Minibinder variants against the BACK domain of human Kelch-like protein 41

Target sequence: CLAILRLGLLLDCPRLAISAREFVSDRFVQICKEEDFMQLSPQELISVISNDSLNVEKEEAVFEAVMKWVRTDKENRVKNLSEVFDCIRFRLMTEKYFKDHVE

Starting binder: SFITRPLRRAFDAFEVFEDTKGKDKARAKLYLRAFFNVINAYQSGDLKAMRRKWAEAKRLLAQA

Predicted complex (target, then binder):
């Protein structure tokens, strides 16, 4: 899973990284709760969440996982917000958070 | 210049939104929406709109 993805990226082994990325994408909601997820570097996190094939029903799950990741080491990771948030489509999740209107 | 301050404020607003319940959650949602609008404008590349929405978000905070 995440350990295999990190190894593939470290060794510059595209086949290993692609296979691990697809596995992580399929189980993202589960994996984003793991301690290994909270230890990802900013570049590793971007590699995971920039995959258009992420198997998430809603973009807000990606946003919330990113927020937990930032909260784990807030002082260092706040500097990476722009890079990480570029991978999130806020337009789609804004509708989710605020579509409870009747007017 | 950088989007860092609006993104930091959106992060803070989300923390408040997650930690808040009841009537205060409605106010937190309003602030969160304002900062999401800033980020949406930034992601569309419309820096003029982003700056305008940032000023609007700051105005909402000052009303609190």

All structures and binding effects described here came from computation, not from measurement.

Design 1. Swapping F to W at positions 11 and 14 (helix 1) and F to S at position 36 (helix 2) left predicted binding as poor as before. Neither this design nor the starting binder could be placed reliably on the target, so contacts could not be compared. The starting binder remained the parent, the best design so far.

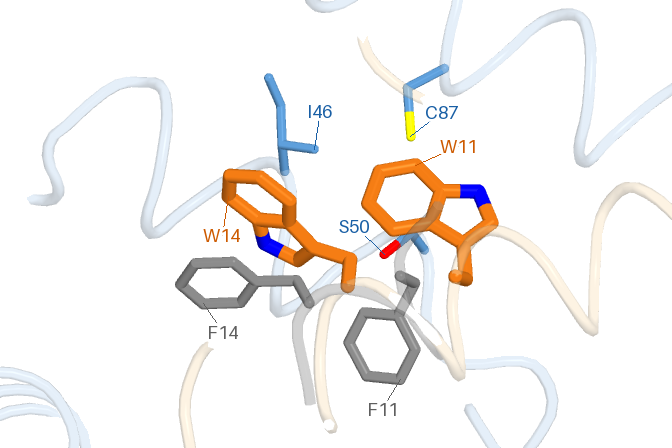
F to W at positions 11 and 14, with the parent overlaid on the new pose, showing old side chains in gray, new ones in orange and target I46, S50 and C87 in blue. The close-ups each come from a single predicted structure, whose polar contacts are dashed; only those that persist from model to model count as bonds in the text.

Design 2. With K to R at position 29 (helix 2), predicted binding got better. The binder now took up a defined pose, although R29 only grazed target K96 and F98. The flat guanidinium group of arginine may suit an aromatic neighbor better than lysine's amine does, but so light a contact explained little. This design became the parent.

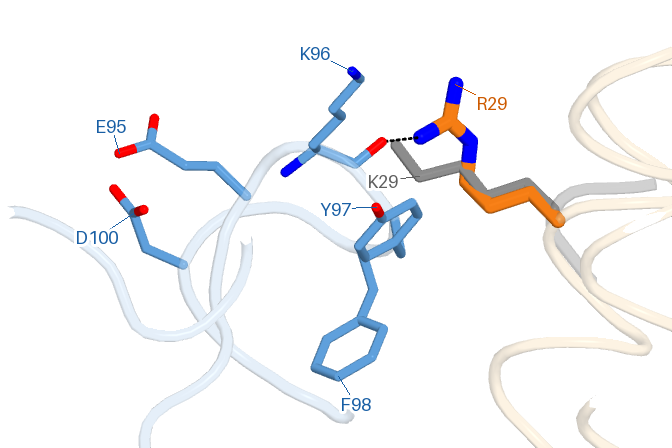
K to R at position 29, with target K96, Y97 and F98.

Design 3. Under E to R at position 18 (helix 1), Y to W at position 42 (helix 2) and K to L at position 58 (helix 3), modelled binding was impaired. In the parent, E18 brushed target R71 and Y97, while Y42 and K58 made no consistent contact. The variant had no reliable pose, and the loss could not be assigned to one mutation.

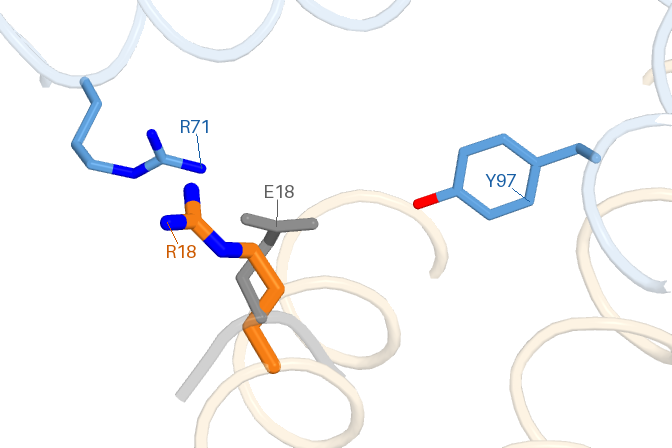
E to R at position 18, with target R71 and Y97.

Design 4. Swapping E to R at position 18 alone gave a weaker predicted binder. Where E18 had lain at the edge of target R71 and Y97, no dependable placement remained. Repulsion between binder R18 and target R71 may have contributed, at least with this parent's surrounding residues. The mutation was not kept.

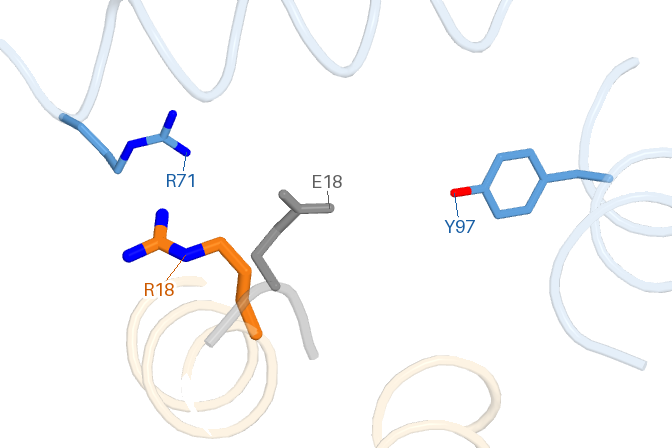
The single mutation E to R at position 18, with target R71 and Y97.

Design 5. With Q to Y at position 43 (helix 2), predicted binding stayed about where it was. Binder Q43 had hydrogen-bonded to the backbone of target F85, I88 and F90 and rested against F90. The tyrosine bonded to the backbone of target F85 and D86 and to the D86 side chain, and lay against F85, D86 and F90. The pose shifted, with gains and losses elsewhere that may have cancelled. The parent was retained.

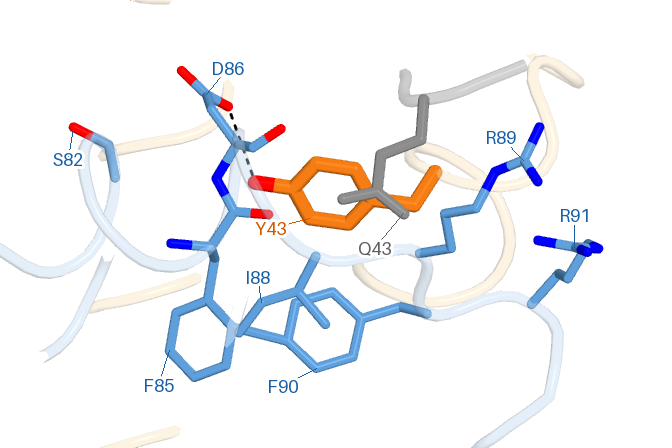
Q to Y at position 43, with target F85, D86, I88 and F90.

Design 6. Under I to F at position 39 (helix 2), computed binding was impaired. Binder I39 had sat against target F90, and the variant lost its defined pose. A rigid ring was probably too bulky for that hydrophobic contact, and I39 stayed.

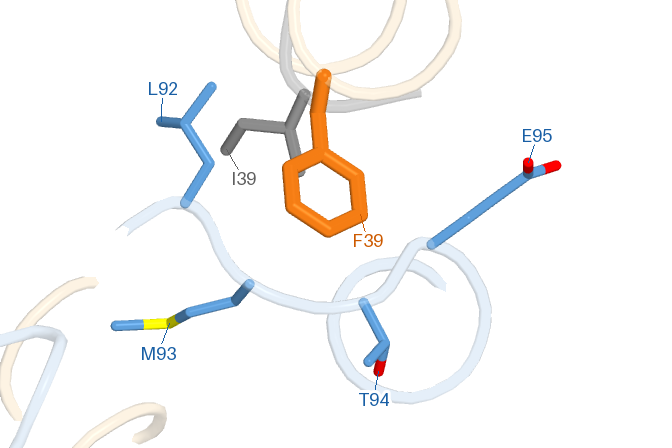
I to F at position 39, with the parent overlaid on the new pose, beside target L92, M93, T94 and E95.

Design 7. Swapping E to R at position 18 and D to E at position 19 (helix 1), with A to G at position 28 (helix 2), gave a far stronger predicted binder. R18 lay against target R71 despite their like charges, position 19 gave up its salt bridge to R71, and position 28 stayed out of contact. Elsewhere, binder L7 reached target L81, binder R29 reached target V102, and binder D12 replaced E15 as the salt-bridge partner of target K74, while some aromatic packing was lost. Because R18 alone had been unfavorable, the gain appeared to require E19, G28 or both, perhaps through a reseating of the helices. This design became the parent.

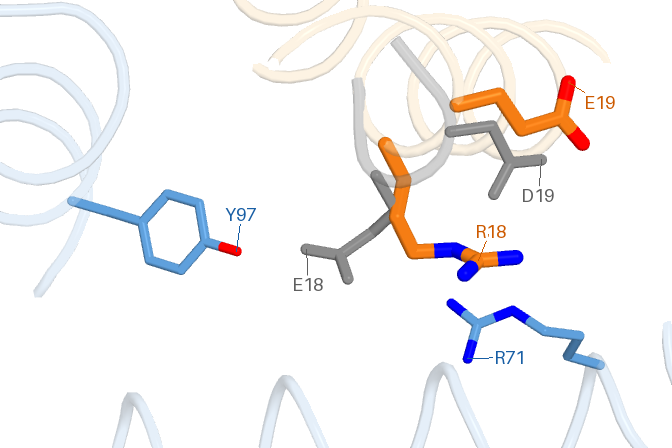
E to R at position 18 and D to E at position 19, with target R71 and Y97.

Design 8. With Y to W at position 42, predicted binding got far worse. In the new parent, Y42 rested on target S82 and D86 and hydrogen-bonded to D86, whereas the variant could not be placed reliably. The larger ring, which lacks a hydroxyl, was apparently not accommodated in this sequence, and the parent stood.

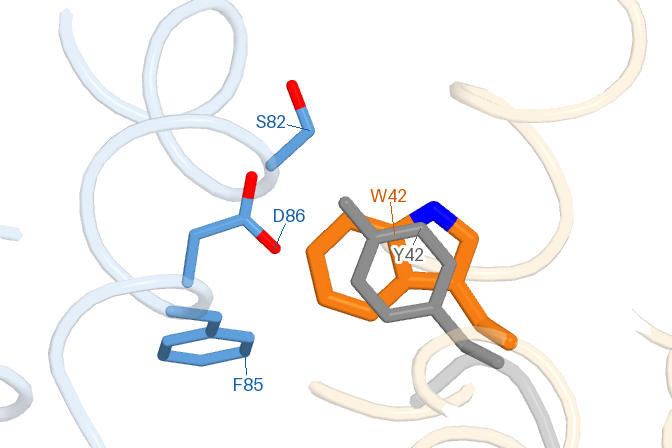
Y to W at position 42, with target S82, F85 and D86.

Design 9. Under F to V at position 14 (helix 1), K to H at position 21 (a loop) and L to I at position 32 (helix 2), modelled binding was severely impaired. Binder F14 had nestled among target F63, M67 and Y97, binder L32 had met target Y97 and F98, and binder K21 had only skimmed target H101. No clear pose survived. The beta-branched replacements may have fitted this aromatic surface poorly, though neither was tested alone.

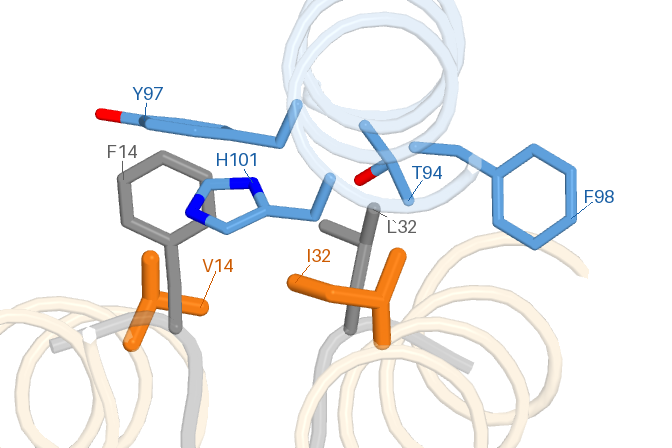
L to I at position 32 and F to V at position 14, with the parent overlaid on the new pose, beside target Y97, F98 and H101.

Design 10. Swapping Y to N at position 42 left a weaker predicted binder. Asparagine kept none of the tyrosine's contacts with target S82 and D86, probably because it was too short. Despite some new packing elsewhere, hydrogen bonds from binder N40 to target T94 and from binder Q43 to the target F90 backbone were also lost. The parent was kept.

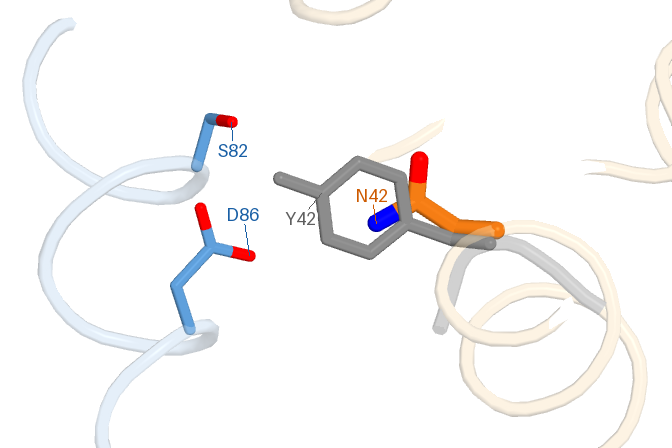
Y to N at position 42, with target S82 and D86.

Design 11. With G to K at position 22 (a loop) and K to R at position 53 (helix 3), predicted binding got much worse. Neither position had steadily touched the target, so contacts did not explain why the pose became uncertain. Glycine may have allowed a loop conformation that is difficult for lysine.

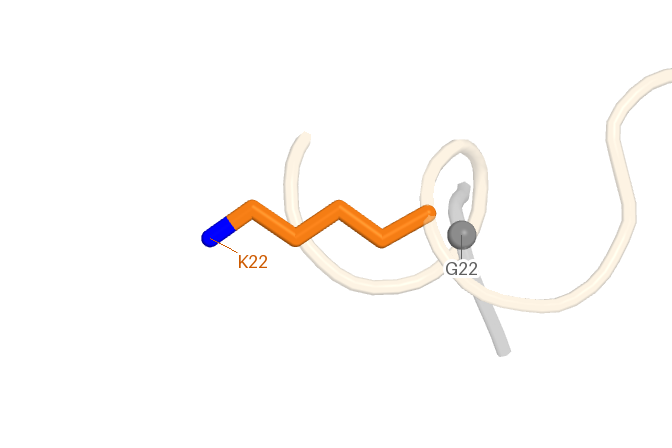
G to K at position 22, with no target residue near enough to draw.

Design 12. Under L to V at position 7, F to V at position 14 and E to W at position 15, all in helix 1, computed binding was greatly impaired. Binder L7 had contacted target L81 and S82, and binder E15 had formed a salt bridge with target R71. The variant had no trustworthy pose. Shrinking L7 and F14 and removing the charge were all plausible causes, and could not be separated.

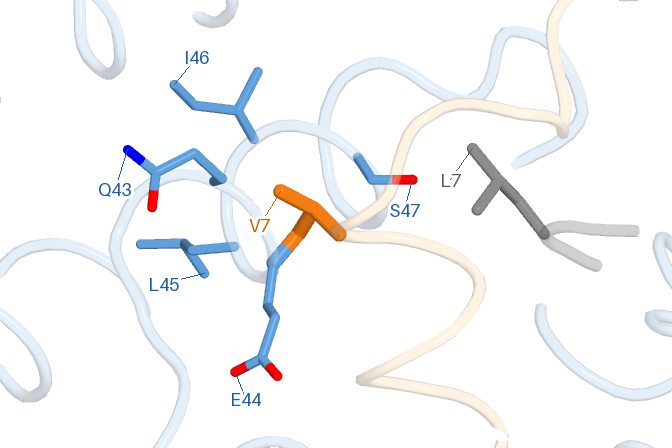
L to V at position 7, with the parent overlaid on the new pose, beside target Q43 through S47.

Design 13. Swapping T to E at position 4 and R to E at position 18 (helix 1), with A to V at position 57 (helix 3), left predicted binding about as good as the parent's. Binder E4 gained a contact with target K79, position 18 left target R71 and only grazed Y97, and position 57 stayed clear. Binder R8 paired with target E75, and the salt bridge from binder E15 moved from target R71 to K74. These alternative charge pairings seemed comparable, and the parent was retained.

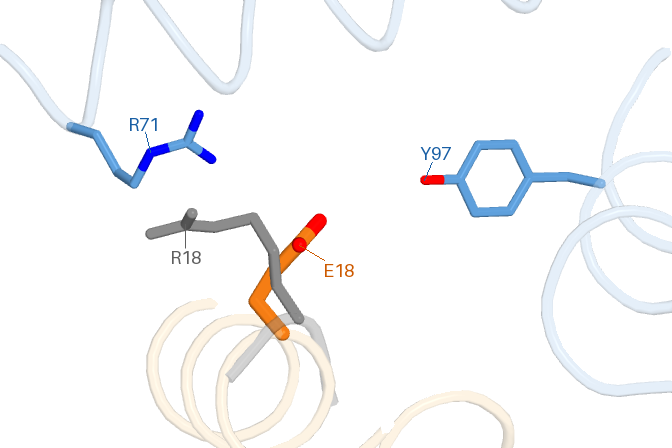
R to E at position 18, with target R71 and Y97.

Design 14. With R to D at position 9 (helix 1) and Y to W at position 42, predicted binding got better. W42 lacked the tyrosine's hydrogen bond to target D86 but covered F85 as well as S82 and D86, while binder Q43 lost its packing against target F90. Position 9 made no steady contact before or after, yet it was the only difference from design 8. D9 therefore seemed to make the tryptophan useful indirectly, possibly by altering the binder's charge balance. This design became the parent.

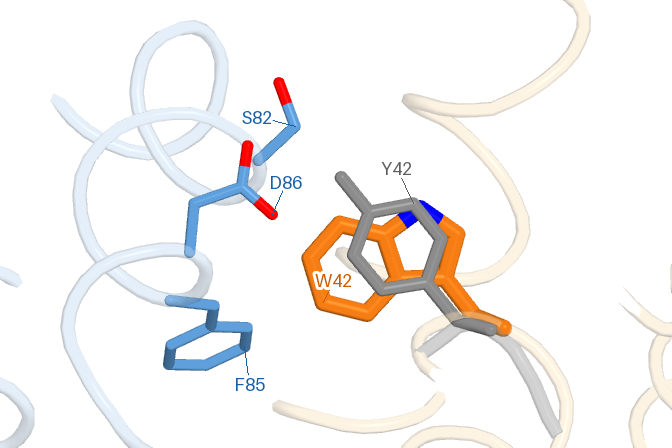
Y to W at position 42, beside target S82, F85 and D86.

Design 15. Under F to Y at position 14, R to E at position 18 and R to E at position 52 (helix 3), modelled binding was slightly impaired. Y14 kept the contacts with target F63, M67 and Y97 and added a hydrogen bond to Y97. Binder E18 only brushed target R71 and Y97, and position 52 remained off the interface. Binder R29 lost target F98, and binder N40 lost its bond to the target R91 backbone, which may have outweighed new salt bridges to target K74 and E75. The parent was kept.

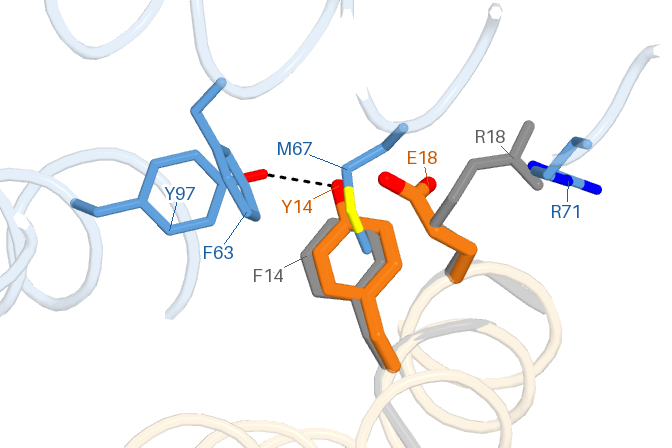
F to Y at position 14 and R to E at position 18, with target F63, M67, R71 and Y97.

Design 16. Swapping F to Y at position 14, N to D at position 40 (helix 2) and K to R at position 48 (helix 3) left a binder predicted to be about equally good. Y14 again hydrogen-bonded to target Y97, and position 48 made no steady contact. Position 40 traded hydrogen bonds to target T94 and the R91 backbone for a salt bridge with R91. Binder K25 gained contacts with target V102 and E103, while binder Q43 lost its bonds to the backbone of target F85 and I88. The exchanges appeared to balance, and the parent stood.

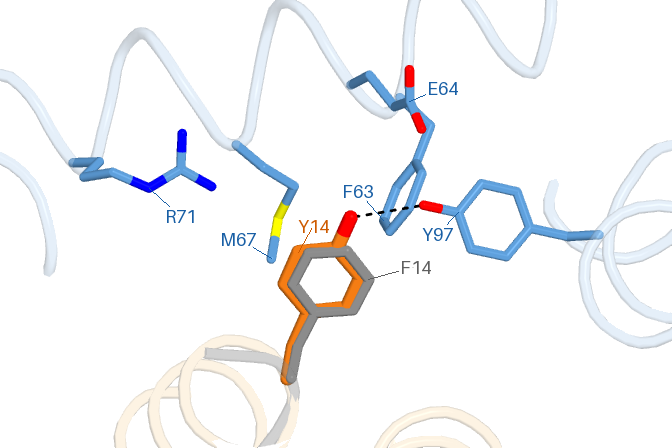
F to Y at position 14, with target F63, M67 and Y97.

Design 14 was the best overall and was predicted to bind far better than the starting binder. It carried R29 from design 2, R18, E19 and G28 from design 7, and its own D9 and W42.

Final binder: SFITRPLRDAFDAFEVFRETKGKDKARGRLYLRAFFNVINAWQSGDLKAMRRKWAEAKRLLAQA

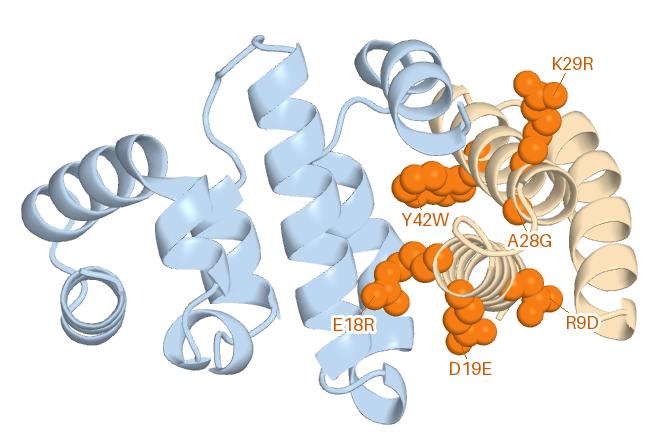
The final complex, with the target in pale blue, the binder in pale orange and side chains that differ from the start as orange spheres.

The predictions favored a broad hydrophobic face across binder helices 1 and 2. In helix 1, L7, F11 and F14 covered the target surface around F63, M67, V70, L81 and Y97. In helix 2, L32, F35, F36 and I39 met a largely aromatic patch that included target F85, F90, Y97 and F98. Polar residues bordered this face: acidic D12 and E15 paired with target K74 and R71, and the amides of binder N40 and Q43 bonded to the target backbone between F85 and R91.

The preferred binder side chains were arginine over lysine at position 29, isoleucine over phenylalanine at 39, and a large aromatic at 42. Position 14 appeared to need an aromatic ring, with tyrosine tolerated, and positions 40 and 43 accepted other polar groups without gain. The predictions argued against asparagine at 42 and, less certainly because other mutations came along, against valine at 7 or 14, losing the acid at 15, or replacing G22. W42 was favored only alongside D9, and R18 entered the best design only with E19 and G28, so neither would be expected to help on its own.